# Nanobody edits against ribosomal RNA large subunit methyltransferase H

The target is ribosomal RNA large subunit methyltransferase H from Candidatus Uhrbacteria.

Target sequence: MYRFNIVTVGGIKNGPLAELVSHYRKLLRPFAKVDVVEVKEVRRTAKDAFSILLTEHGKEYFTGDFAEQISAWSEHETRTIEFVVAGPFGVDKTVEKNFDATLSLSKFTFPHDVATTLLYEQLYRAMTILAGKTYHY

Starting nanobody sequence: EVQLVESGGGLVQPGGSLRLSCAASGFTFSLSLESWVRQAPGKGLEWVSYIIPAFGFTNYADSVKGRFTISRDNSKNTLYLQMNSLRAEDTASYYCARVEFAHPGEAVWGQGTLVTVSS

All structures and changes in binding here are computed, not measured.

## Trial 1

Do the binder edits L33F and Y50K do anything to predicted binding?

Result: Yes, they weaken it greatly, and the starting design remains the running best. Binder Leu33 rests against target Phe108, Phe110 and Val114, while binder Tyr50 covers target Pro111 and Val114 and hydrogen-bonds to Asp113. The variant cannot be placed reliably, but extra bulk or a buried charge may suit this largely hydrophobic patch poorly.

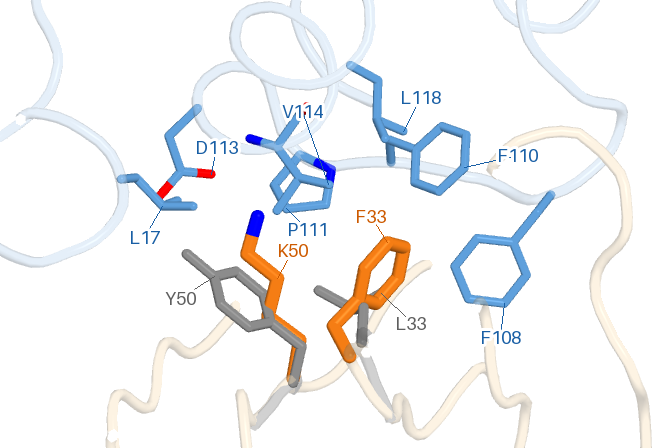
L33F and Y50K overlaid on the earlier pose, with old side chains gray, new ones orange and target residues, including Phe108, Pro111 and Asp113, blue. In every panel, a dashed line is a polar contact in that particular model; the text counts only contacts that most of the models share.

## Trial 2

If I introduce F55Y and F57L, does predicted binding go down?

Result: Yes, it drops, and neither edit is kept. Both binder phenylalanines sit in CDR2 and lean on target Pro16, a typical pairing of aromatic rings with proline. An added hydroxyl or a lost ring could disturb that fit, though the new pose is too uncertain to tell.

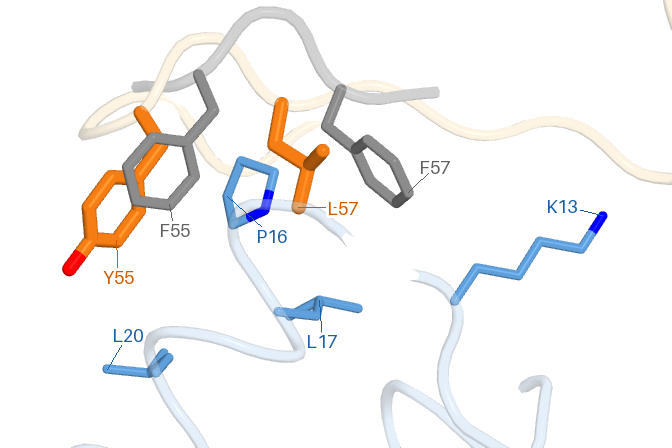
F55Y and F57L near target Pro16, Leu17 and Leu20.

## Trial 3

Is F55D with F101Y a gain-of-affinity pair?

Result: No, predicted affinity falls sharply, so the pair is discarded. Binder Phe55 contacts target Pro16, and binder Phe101 in CDR3 lies against target Leu17, Thr117 and Leu118. No dependable pose emerges for the variant. Both edits bring polar groups to mostly nonpolar surfaces, where shedding water is probably costly.

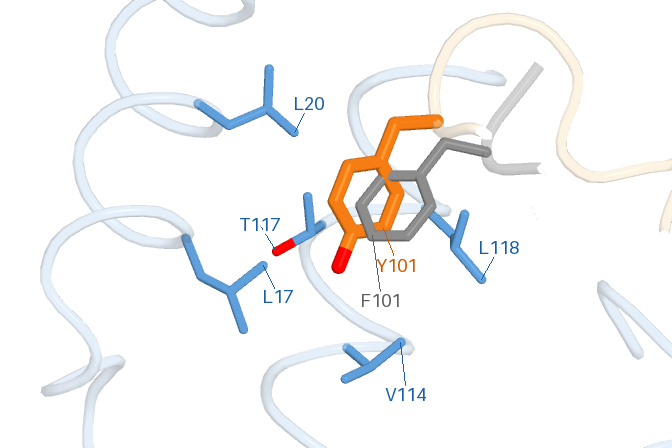
F101Y beside target Leu17, Thr117 and Leu118.

## Trial 4

Do Y50S and F57I affect modelled binding at all?

Result: Yes, they weaken it, and the running best stands. Serine is probably too short to replace binder Tyr50 against target Pro111, Val114 and Asp113, while isoleucine removes a ring from beside target Pro16. Without a trustworthy new pose, neither loss can be singled out.

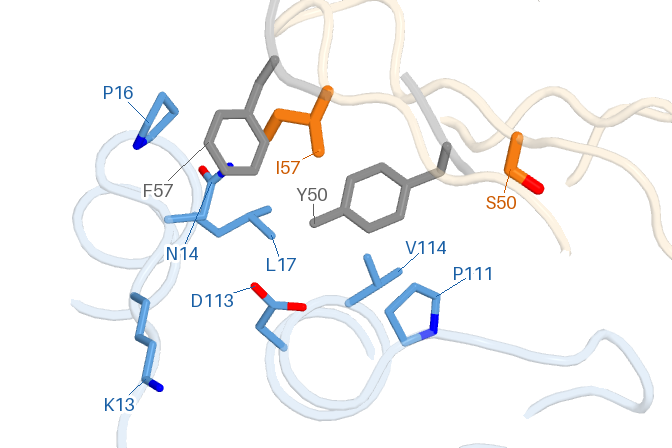
Y50S and F57I with target Pro16, Pro111, Asp113 and Val114.

## Trial 5

If I make G56N and F57S, is binding expected to fall?

Result: No, it holds about steady, and the running best is unchanged. Binder position 56 has no lasting target contact as glycine or asparagine. Binder Ser57 still touches target Pro16, suggesting that the phenylalanine ring adds little in this setting.

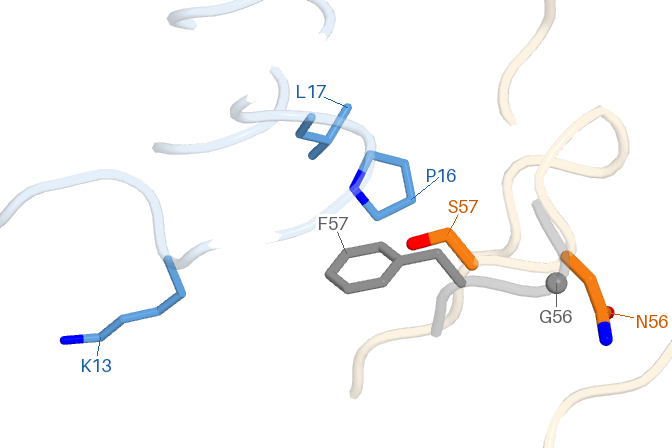
G56N and F57S near target Lys13, Pro16 and Leu17.

## Trial 6

Do G56N and G105W bring a gain in affinity?

Result: Yes, predicted affinity improves, and both edits enter the running best. Binder Gly105 in CDR3 only grazes target Leu105 and Ser106. Tryptophan there spreads across target Glu60, Tyr61, Phe66, Leu105 and Gln122 and hydrogen-bonds to the backbone of Ser104. Binder Phe101 gains a backbone hydrogen bond to target Gln122, while binder Ser35 and Val37 lose contact with target Phe108.

Binder Asn56 still makes no steady contact, so the broad indole ring filling unused space is the likelier cause, although it is not tested alone.

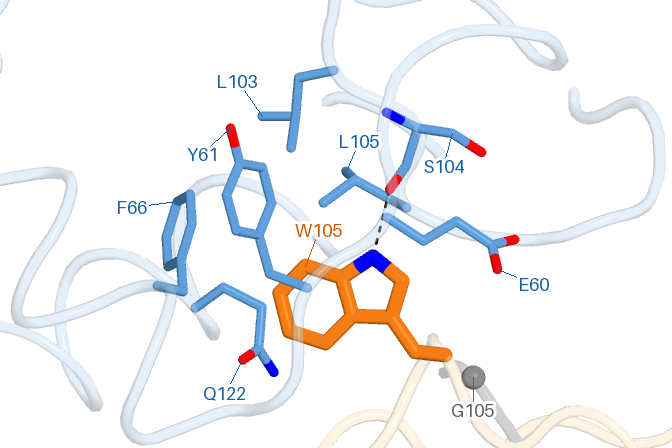
G105W among target Glu60, Tyr61, Phe66, Ser104, Leu105 and Gln122.

## Trial 7

Do F55L and F57Y make any difference to predicted binding?

Result: Not really; the pair is about neutral and is not kept. Binder Leu55 retains target Pro16 but loses Leu20, whereas binder Tyr57 retains target Pro16 and adds Leu17. The hydrophobic loss and gain may cancel, or both may be minor.

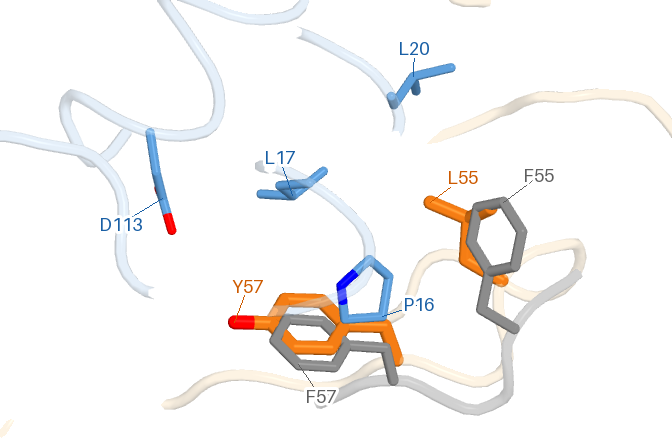
F55L and F57Y beside target Pro16, Leu17, Leu20 and Asp113.

## Trial 8

If I introduce F101Y and H103W, does computed binding decline?

Result: Yes, it drops steeply, and both edits are set aside. Binder Phe101 nestles against target Leu17, Leu20, Thr117 and Leu118, while binder His103 only brushes target Thr63, Gln122 and Arg125. The variant's placement is uncertain. A hydroxyl among the leucines could be responsible, as could the bulky tryptophan.

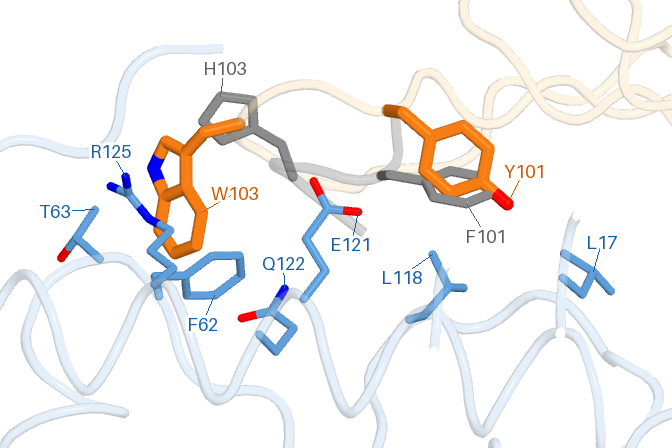
F101Y and H103W with target Leu17, Thr63, Leu118, Gln122 and Arg125.

## Trial 9

Is F101Y with A107F an affinity-raising combination?

Result: No, predicted affinity is much lower, and the running best stays. Binder Ala107 lies against target Phe108, where a ring may not fit, though there is no reliable pose to check. F101Y has now accompanied large losses with three different partners. This suggests that the target surface around Leu17 and Leu118 disfavors the hydroxyl, without isolating its effect.

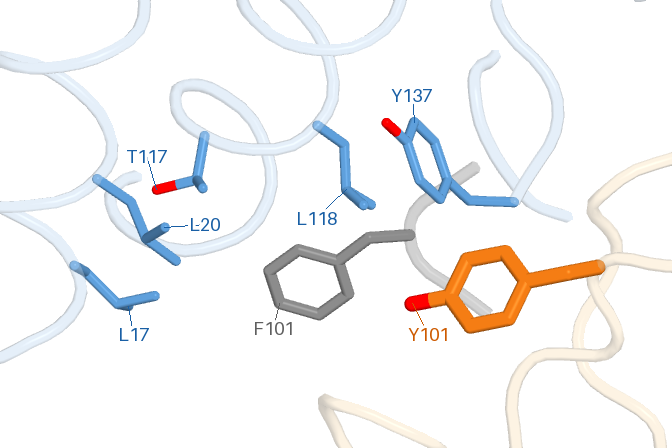
F101Y overlaid on the earlier pose, near target Leu17, Leu20, Thr117 and Leu118.

## Trial 10

Do A97W and P104N change predicted binding at all?

Result: Yes, they weaken it and are dropped. Binder Ala97 contacts target Phe108, and binder Pro104 contacts target Leu118 and Gln122. Tryptophan may crowd the first site, and asparagine may loosen a CDR3 turn that proline stiffens. The variant's contacts remain unresolved.

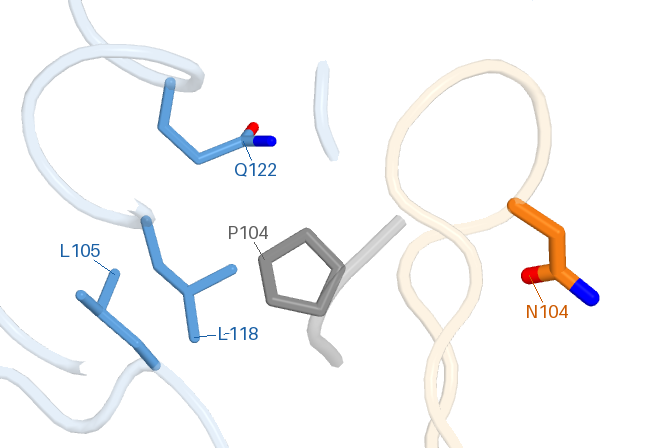
P104N overlaid on the earlier pose, beside target Leu105, Leu118 and Gln122.

## Trial 11

If I make Y50L and F57Y, does modelled binding go down?

Result: No, it goes up, and this becomes the running best. Binder Leu50 keeps target Pro111 and Val114 but gives up the hydrogen bond to Asp113. Binder Tyr57 takes over that bond and lies on target Leu17 and Val114 instead of Pro16. Elsewhere, binder Ser35 and Val37 regain target Phe108, while some hydrophobic contacts lapse, including binder Ile52 with target Leu17.

F57Y is part of a neutral pair in trial 7, with binder Tyr50 present, so the smaller leucine plausibly makes room for the new tyrosine.

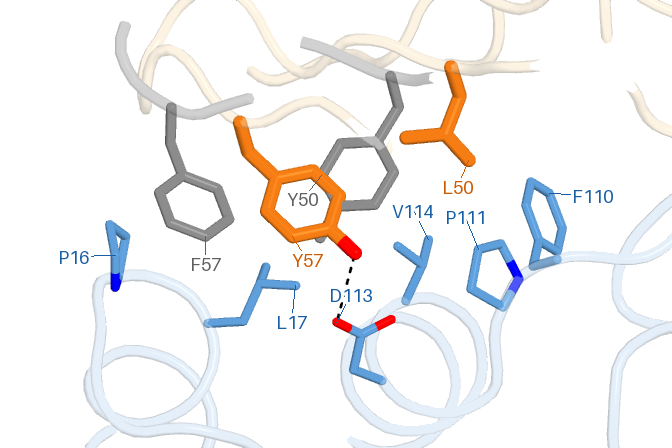
Y50L and F57Y around target Leu17, Pro111, Asp113 and Val114.

## Trial 12

Are S32F and F55L together a gain-of-affinity change?

Result: Yes, predicted affinity rises, and both are carried forward. Binder position 32 in CDR1 makes no steady target contact before or after. Binder Leu55 keeps target Pro16 but lacks the phenylalanine's reach to Leu17 and Leu20, and binder Val99 loses target Phe108. These contacts do not explain the gain.

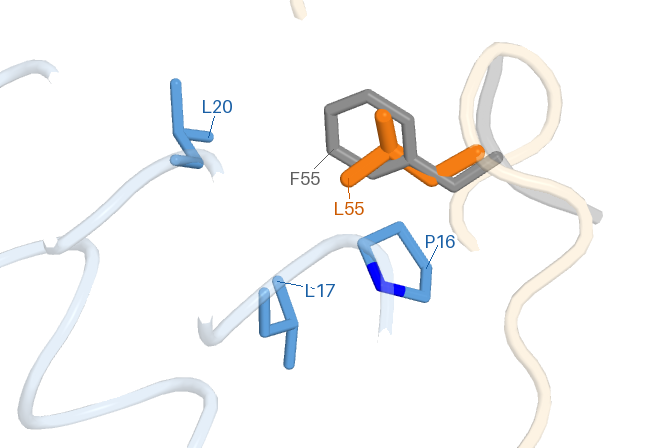
F55L beside target Pro16, Leu17 and Leu20.

## Trial 13

Do L50Y and A107S do anything to computed binding?

Result: Yes, they weaken it severely, so neither is kept. The restored binder Tyr50 still touches target Pro111 and Val114 and again hydrogen-bonds to Asp113. Binder Tyr57, however, loses its packing against target Asp113 and Val114 and picks up Pro16. The tyrosines appear to compete for one site. Binder Ser107, which skims target Ser106 where alanine had no steady contact, may also contribute.

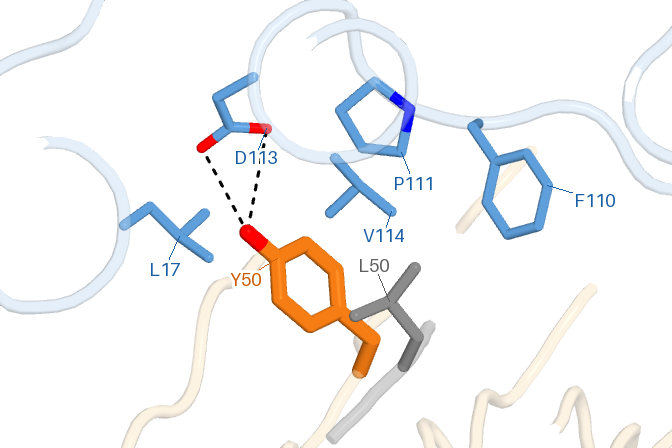
L50Y near target Pro111, Asp113 and Val114.

## Trial 14

If I introduce A54K and V108I, does predicted binding drop?

Result: No, it stays about level, and the running best is retained. Neither binder position 54 in CDR2 nor 108 in CDR3 engages the target steadily before or after, which probably explains the tolerance.

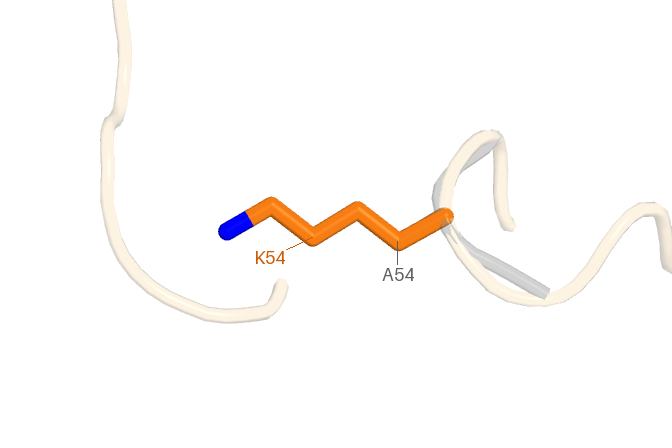
A54K, with no target residue close enough to be drawn.

## Trial 15

Does L31V with Y57T increase affinity?

Result: No, predicted affinity is greatly reduced, and the edits are discarded. Binder Leu31 has only glancing contact with target Leu20, whereas binder Tyr57 lies across target Leu17, Asp113 and Val114. Threonine has a hydroxyl but probably lacks the reach to keep the hydrogen bond to target Asp113. That seems the larger loss, although the edits are paired and the new pose is unreliable.

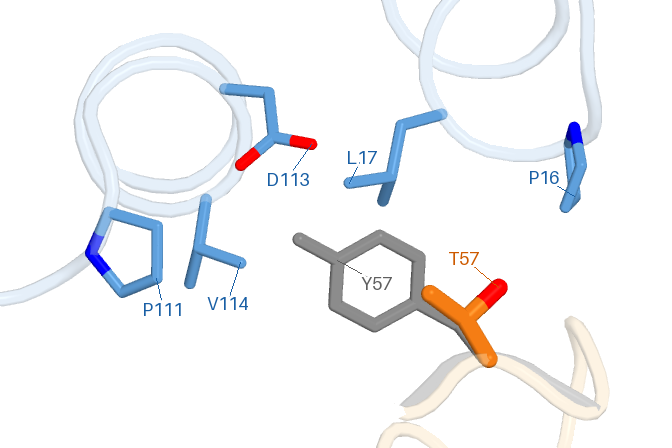
Y57T overlaid on the earlier pose, with target Leu17, Asp113 and Val114.

## Trial 16

Do F101L and E106N have any effect on predicted binding?

Result: Yes, they weaken it, and the running best stands. Binder Leu101 keeps target Leu118 and the backbone hydrogen bond to Gln122 but loses Thr117. Binder Asn106 lacks the glutamate's faint contact with target Phe62, which binder Trp105 also loses. Reduced packing at either site could account for the decline.

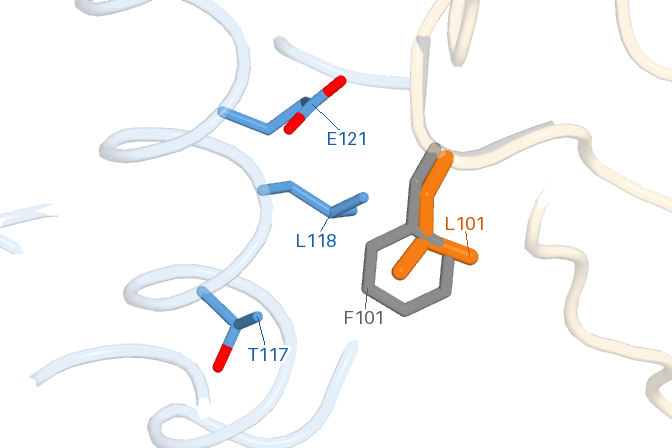
F101L beside target Thr117, Leu118 and Glu121.

## What this target wants from a binder

The overall best design comes from trial 12 and carries S32F, Y50L, F55L, G56N, F57Y and G105W. It is predicted to bind far better than the start, with moderate confidence in the modelled interface.

Final sequence: EVQLVESGGGLVQPGGSLRLSCAASGFTFSLFLESWVRQAPGKGLEWVSLIIPALNYTNYADSVKGRFTISRDNSKNTLYLQMNSLRAEDTASYYCARVEFAHPWEAVWGQGTLVTVSS

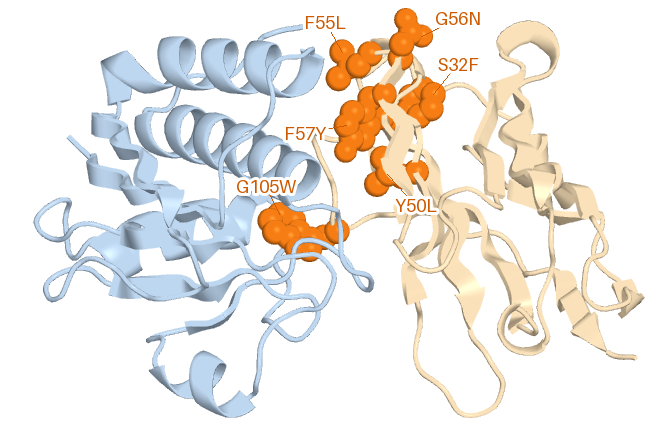
The final complex, with the target pale blue, the binder pale orange and side chains that differ from the start as orange spheres.

In the binder's CDR3, the predictions favor tryptophan at 105, covering target Tyr61, Phe62, Phe66 and Leu105 and bonding to the Ser104 backbone. They also favor binder Phe101 against target Thr117 and Leu118, and keeping binder Pro104 beside target Gln122.

In CDR2, they favor a compact hydrophobic leucine at binder position 50, on target Pro111 and Val114, paired with binder Tyr57 reaching target Asp113. Leucine at binder position 55 suffices for target Pro16. Binder Leu33, Val37, Trp47 and Trp109 supply nonpolar cover for target Phe108, Phe110 and Pro111.

On the binder, the predictions argue against tyrosine at 101, tyrosines at both 50 and 57, shortening Tyr57 once it reaches target Asp113, lysine or serine at 50, aspartate at 55, and bulky rings at 33, 97 or 107. Because every trial pairs two edits, each single-position preference remains an inference.